Substitutions in a nanobody designed against a Flavonifractor DUF3848 domain-containing protein

The target was a DUF3848 domain-containing protein from Flavonifractor, possibly a single domain of it, with the sequence: MRYLEQFFYGNMDPQARESIHPEAMRKVQRTLSDLEKWLLEQLEEPQRDRFLAYTDAWSELNARCDLDSFVCGFRMGARLILDTFMTEEE

The starting nanobody, numbered sequentially along its chain, was: QVQLQESGGGLVQAGESLRLSCAASGGTFSINSMGWFRQAPGKEREFVASIISDTDTTYAMDFVKGRFTISRDNSKNTLYLQMNSLKPEDTAVYYCAANLLRRLRLKPETVDYWGQGTQVTVSS

The predicted pose of the binder on its target:
Amino acid sequence: MRYLEQFFYGNMDPQARESIHPEAMRKVQRTLSDLEKWLLEQLEEPQRDRFLAYTDAWSELNARCDLDSFVCGFRMGARLILDTFMTEEE
Amino acid sequence: QVQLQESGGGLVQAGESLRLSCAASGGTFSINSMGWFRQAPGKEREFVASIISDTDTTYAMDFVKGRFTISRDNSKNTLYLQMNSLKPEDTAVYYCAANLLRRLRLKPETVDYWGQGTQVTVSS
């Protein structure tokens, strides 16, 4: 019930969700950031510019994949609920 | 829609410290990286330091390394720049910047949101 009230009052933010595996996620994030920082400190131009372009592309890909997974998961959940409760009751 | 508001600028003597703040408001979107830029008179806006939201990993340019510290509060809504051992060459307008994408080093052309800037003047 409180779910519809949260929606009515604008307290529903799909991006404010927690990871289902927060410790594993954080470990990978740490590895990426440590390696990225080290490379930025070691590289000279033009290799540094190429590396930044690579990490920019990865950041964009990650954001697009996150949205795709969210939409696909939401639609699948909705479909399962409809198929479960939209059976013939005659 | 994200809005950024800087504060804490002012006039100080060389060797003194200042702490800049940047309050982020108005957005329901995740900000994944934030940073500071500065622009001295007659010069282009230059990157100073950044922090990524997930790990709080920071990166700072060599010209401020060891003197400036970037940090954020636990709510991720306020960004700080602690500026120690200030020099006259640090005189500039300081801008808060935010990106929706994760970037450890920011470029002016890829910044999604800018603050209005706060003046820091360091006299000798």

All structures and binding effects described here were inferred by computation rather than observed.

The first mutant carried L101→K in CDR3, where the leucine had packed against target E60. The predicted effect was reduced binding, and the parent sequence was retained. The lysine packed against target S59 and E60 and formed a salt bridge with the latter. An exposed ion pair may not have repaid the loss of a hydrophobic side chain.

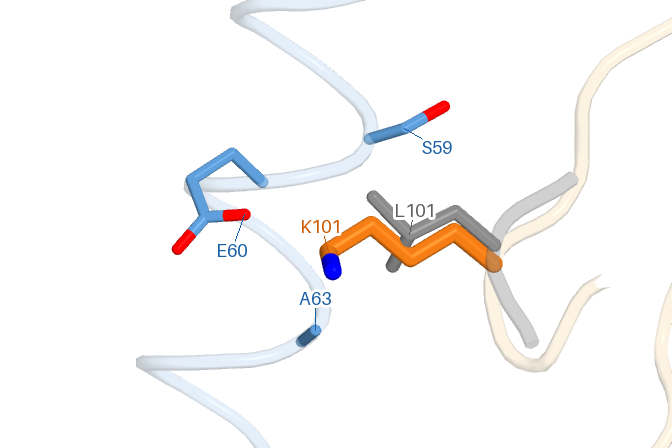
L101→K beside target S59, E60 and A63, with the old side chain in gray, the new one in orange and target residues in blue. These views use one predicted model apiece and draw its polar contacts as dashes; the discussion ignores those that don't recur across predictions.

F29→N in CDR1 and L101→I were examined together. F29 had only grazed target Q15, while L101 lay against target E60. Predicted binding was enhanced, and this mutant became the parent sequence. N29 brushed target A16, and I101 packed against target S59 and A63. The branched isoleucine may have fitted this helical surface better, although neither substitution was isolated.

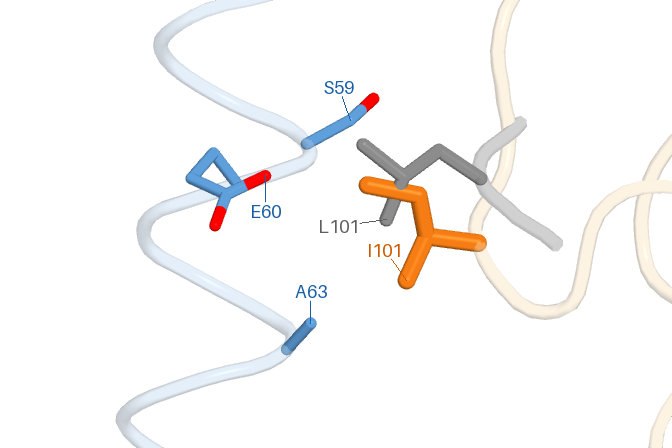
L101→I with target S59, E60 and A63.

R105→E replaced a CDR3 arginine that formed a salt bridge with target D49 and packed against target L52. Computed affinity fell relative to the parent sequence. The glutamate still touched L52 but placed a negative charge near D49, a likely source of repulsion. Binder Y59 also lost contact with L52, and binder D62 lost its salt bridge to target R48.

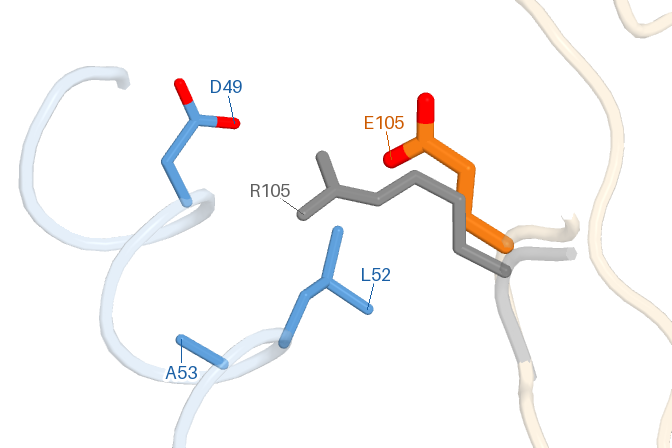
R105→E with target D49, L52 and A53.

R105→K exchanged the same arginine, the partner of target D49 and L52, for another basic residue. In this binder, the substitution sharply reduced predicted binding. No reliable binding mode emerged, so contacts could not explain the result. Positive charge alone appeared insufficient, perhaps because lysine lacks the reach and flat guanidinium group of arginine.

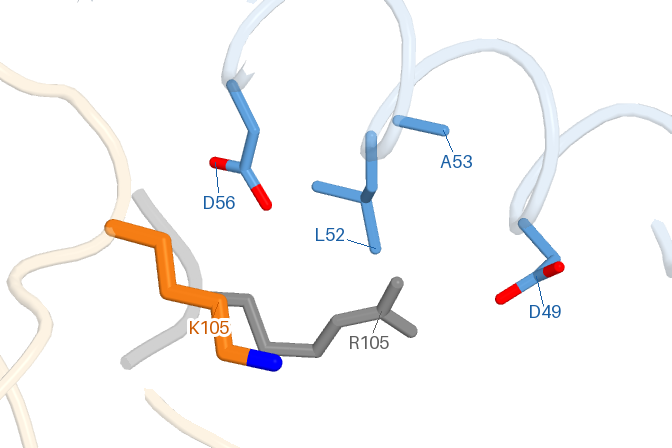
R105→K with target D49, L52, A53 and D56.

R103→E altered a CDR3 residue that packed against target D56 and formed salt bridges with D56 and E60. The mutant was predicted to be a much worse binder. E103 barely reached target S59, and binder L104 lost its packing on target L52, although binder R105 gained a salt bridge to D56. The acidic patch probably repelled the added carboxylate.

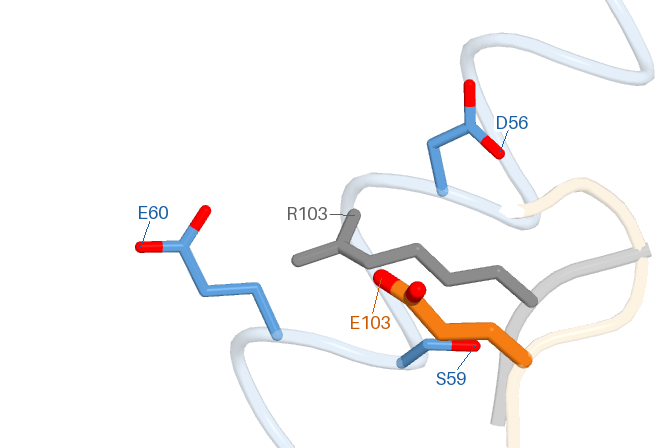
R103→E with target D56, S59 and E60.

R103→H was combined with V111→A, also in CDR3. The arginine had engaged target D56 and E60, whereas the valine had no persistent target contact. The binder ended up with far weaker predicted binding. The complex could not be modelled with confidence, and the loss could not be assigned to either substitution.

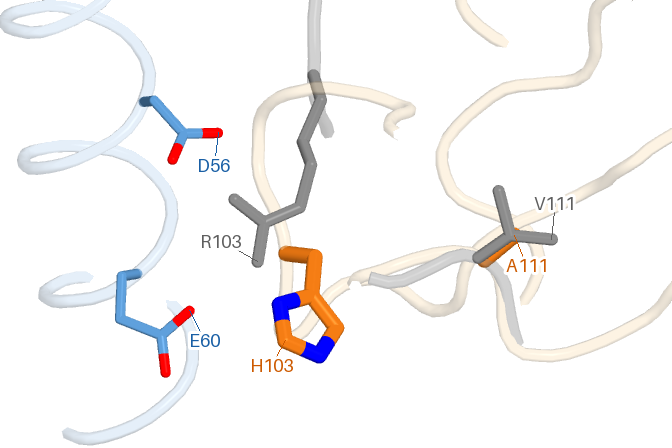
The R103→H, V111→A mutant overlaid on the parent pose, with target D56 and E60.

Y59→R changed a CDR2 tyrosine that packed against target L40 and L52. The prediction was a large reduction in binding. The arginine made only marginal contact with L52, and the nanobody shifted. Binder R105 and K107 gained salt bridges to target D56, but binder T55 lost its backbone hydrogen bond to target R30, and the bridge from binder D62 to target R48 broke. The leucine patch probably suited an aromatic ring better than a charged group.

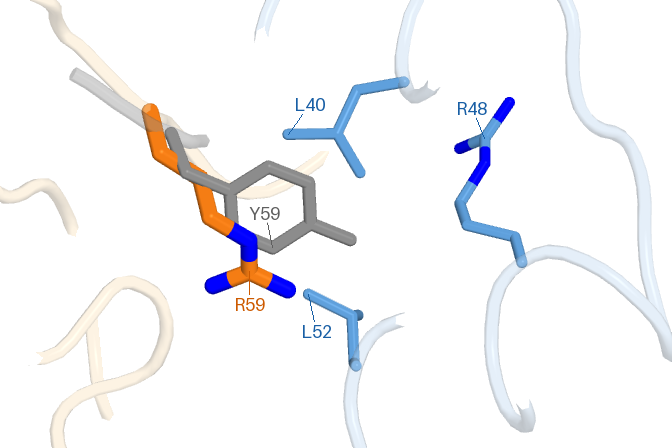
Y59→R with target L40, R48 and L52.

T55→Q in CDR2 and R102→Q in CDR3 were examined together. T55 had packed against target Q29, R30 and S33, hydrogen bonding to S33 and, through the backbone, to R30. R102 had packed against target L32, formed a salt bridge with E36, and hydrogen bonded to S33 and, through the backbone, to S59. Predicted binding was greatly diminished. In a shifted pose, Q55 kept the hydrogen bonds of the threonine, while Q102 turned to target Q29. Loss of the arginine's network was a plausible cause, but the substitutions were not separated.

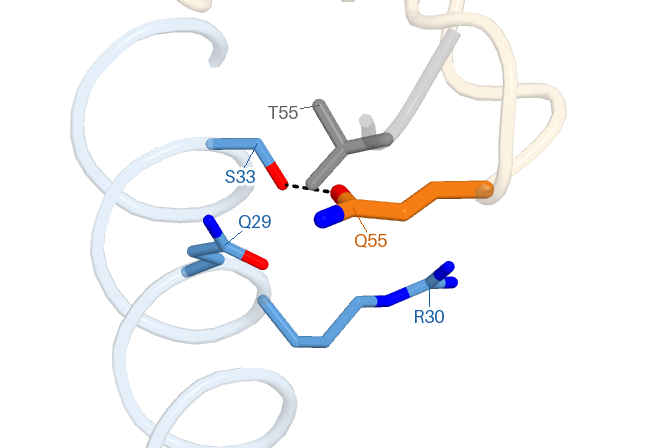
T55→Q with target Q29, R30 and S33.

R103→G removed the side chain that engaged target D56 and E60. For this mutant, computed affinity fell steeply. The glycine made no lasting target contact, and packing was lost between binder T55 and target Q29 and between binder L104 and target L52. Leaving the acidic patch uncovered, and perhaps loosening CDR3, may have accounted for the drop.

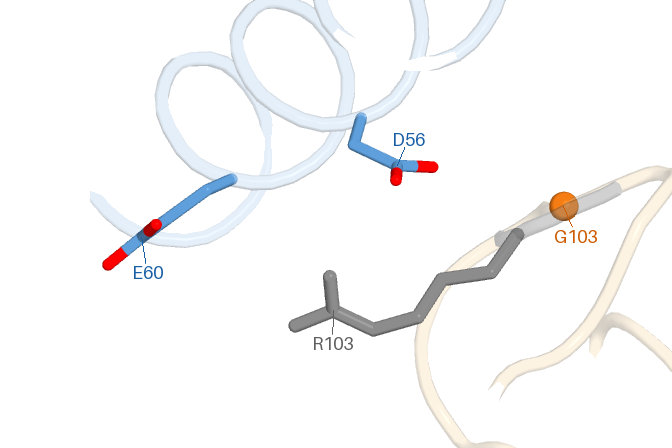
R103→G with target D56 and E60.

L104→I changed a CDR3 leucine that packed against target E36 and L52. The substitution boosted predicted binding and was carried into the parent sequence. The isoleucine kept those contacts and also reached target L40 and T55. Binder T58 gained a backbone hydrogen bond to target K37, while binder T57 lost its hydrogen bond to target S33 and binder R103 its packing on target D56. Branching near the backbone probably filled the space between the target helices more fully.

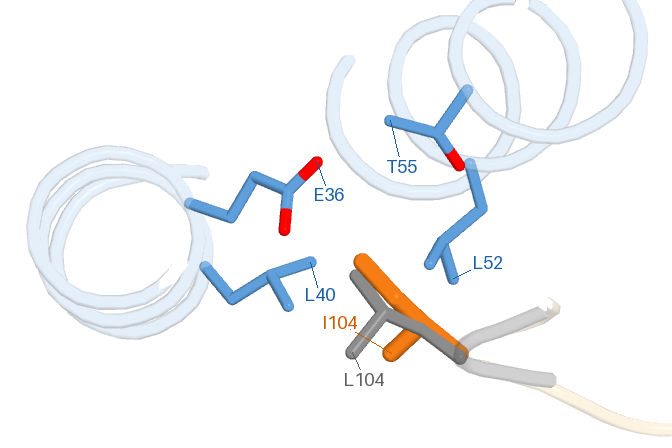
L104→I with target E36, L40, L52 and T55.

S30→E in CDR1 was paired with R105→K. The serine had lightly touched target Q15, and the arginine had engaged target D49 and L52. This mutant was predicted to be a far poorer binder, and it yielded no dependable pose. R105→K alone had behaved similarly in the earlier parent sequence, so it may have sufficed, leaving the effect of S30→E unknown.

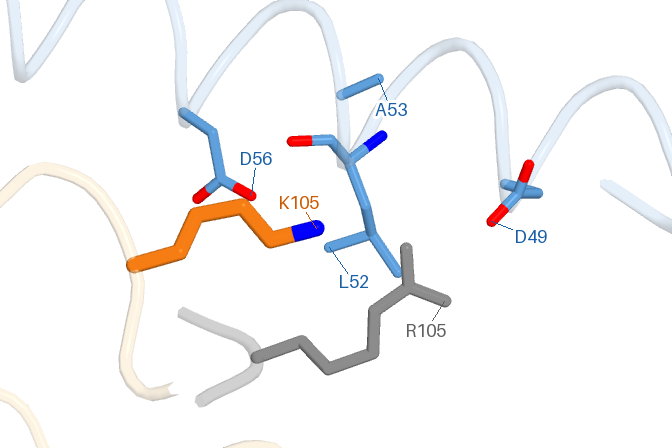
R105→K overlaid on the parent pose, with target D49, L52, A53 and D56.

As for N29→I, the asparagine had only skimmed target D13, Q15 and A16. The mutant was predicted to bind about as well as before, and N29 was retained. The isoleucine packed against A16, but contact with this peripheral target loop seemed to contribute little.

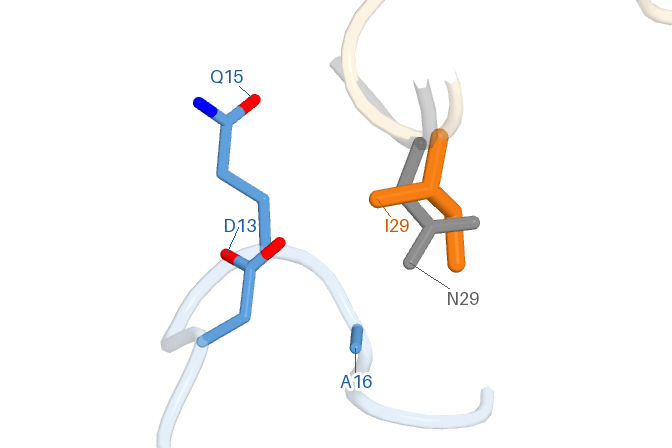
N29→I with target D13, Q15 and A16.

T55→D was combined with R102→Y. The threonine had contacted target Q29, R30 and S33, and the arginine target L32, S33, E36 and S59. The predicted result was much weaker binding. D55 scarcely touched S33, and binder D54 lost its packing on Q29. Y102 packed against Q29 and E36 and kept the backbone hydrogen bond to S59, but a hydrogen bond replaced the salt bridge to E36. Either disruption could have been responsible.

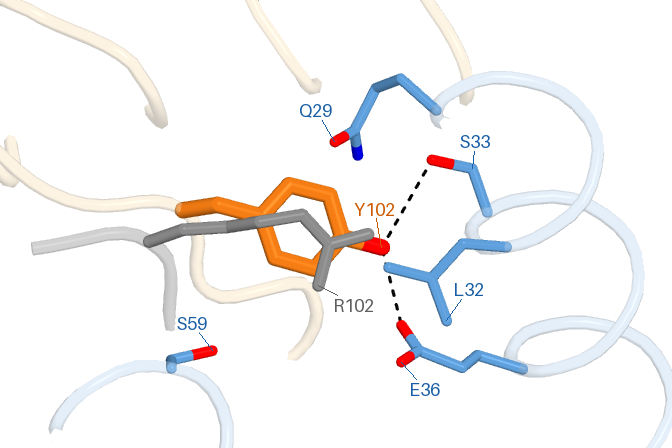
R102→Y with target Q29, L32, S33, E36 and S59.

T57→P in CDR2 and R102→I were examined together. T57 had packed against target S33 and K37, and R102 had contacted target L32, S33, E36 and S59. Modelled binding was severely diminished, and no credible pose was found. Proline may have distorted the CDR2 backbone, and isoleucine could not form a salt bridge with E36, but their shares were unresolved.

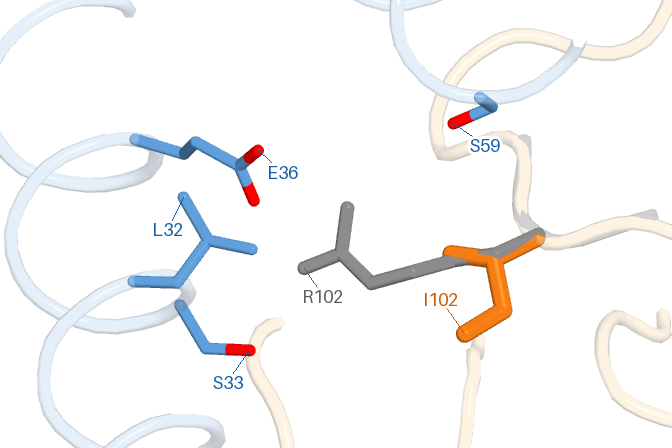
R102→I overlaid on the parent pose, with target L32, S33, E36 and S59.

R103→H was then made alone, replacing the arginine that formed salt bridges with target D56 and E60. Computed affinity stayed roughly level, and the parent sequence was kept. The histidine packed against both acidic residues, and binder I101 gained contact with E60, so packing apparently could substitute for ion pairing. The earlier loss with R103→H may therefore have reflected V111→A or the different parent sequence.

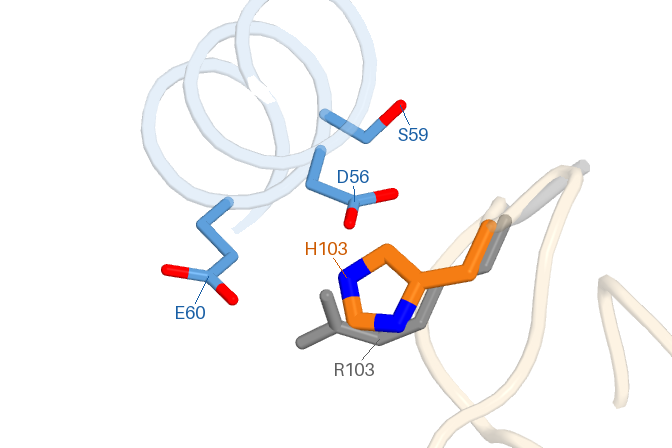
R103→H with target D56, S59 and E60.

T57→S was paired with R103→Y. The threonine had rested on target S33 and K37, and the arginine had bridged to target D56 and E60. The pair improved predicted binding, and this mutant became the parent sequence. S57 touched its neighbors only faintly, while Y103 packed against D56 and E60 and hydrogen bonded to E60. Binder D54 and T58 gained hydrogen bonds to target Q29 and K37, respectively. The tyrosine may have covered the acidic patch well, or the smaller serine may have let CDR2 settle, as neither was tested alone.

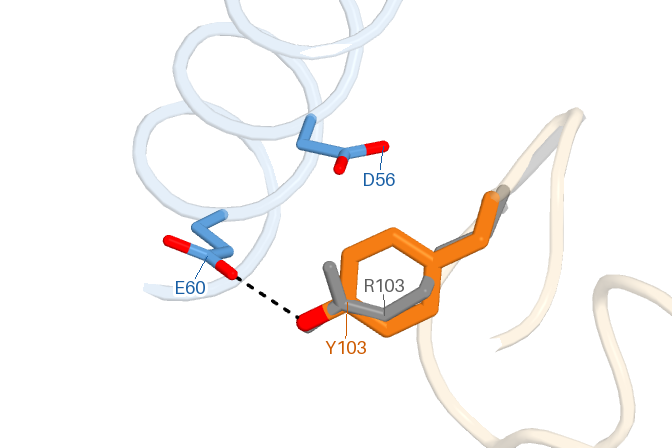
R103→Y with target D56 and E60.

I104→M replaced the isoleucine that packed against target E36, L40, L52 and T55. The mutant was predicted to be a worse binder and was not kept. The methionine lost contact with L40. The hydrogen bonds just gained by binder D54 and T58 also disappeared, as did a salt bridge from binder K107 to target D56. A flexible, unbranched side chain probably fitted this site less snugly.

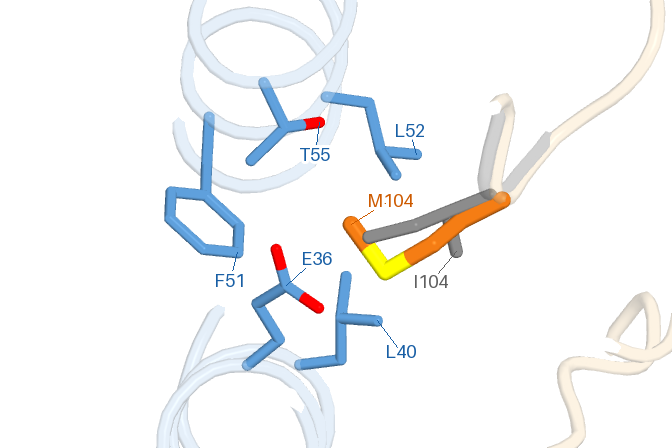
I104→M with target E36, L40, F51, L52 and T55.

The best design carried F29→N, T57→S, L101→I, R103→Y and L104→I. It had a confidently modelled interface and was predicted to bind far better than the starting nanobody. Its sequence was: QVQLQESGGGLVQAGESLRLSCAASGGTNSINSMGWFRQAPGKEREFVASIISDTDSTYAMDFVKGRFTISRDNSKNTLYLQMNSLKPEDTAVYYCAANLIRYIRLKPETVDYWGQGTQVTVSS

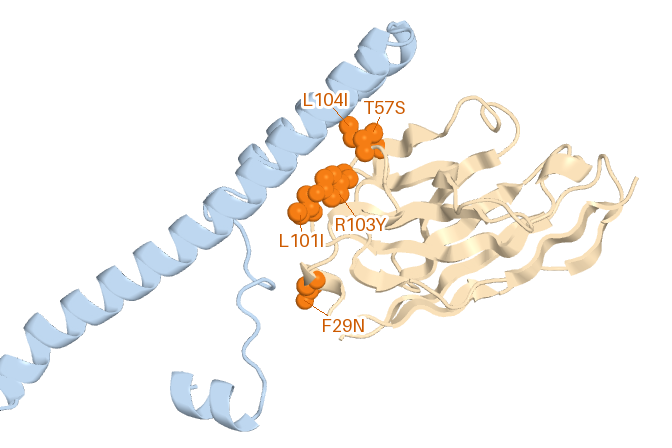
The final complex, with the target in pale blue, the binder in pale orange and side chains that differ from the start as orange spheres.

Overall, the predictions favored a binder that engaged the target helices through CDR3 and CDR2. Position 104 was best served by isoleucine, with Y59 sharing the hydrophobic patch at target L40 and L52. Position 105 favored arginine specifically, opposite target D49. Position 103 suited a sizeable side chain able to engage target D56 and E60, whether arginine, histidine or the final tyrosine, and position 101 appeared to prefer an aliphatic residue. Binder T55 and R102 were best retained against the target helix spanning Q29 to E36, although they were only changed in double mutants. Binder D54, T58, D62 and K107 added polar contacts, while position 29 tolerated asparagine or isoleucine. The predictions disfavored glutamate at 103 or 105, glycine at 103, lysine at 101 or 105, arginine at 59 and methionine at 104. Despite the target's acidic surface, positive charge did not compensate for a poorer fit.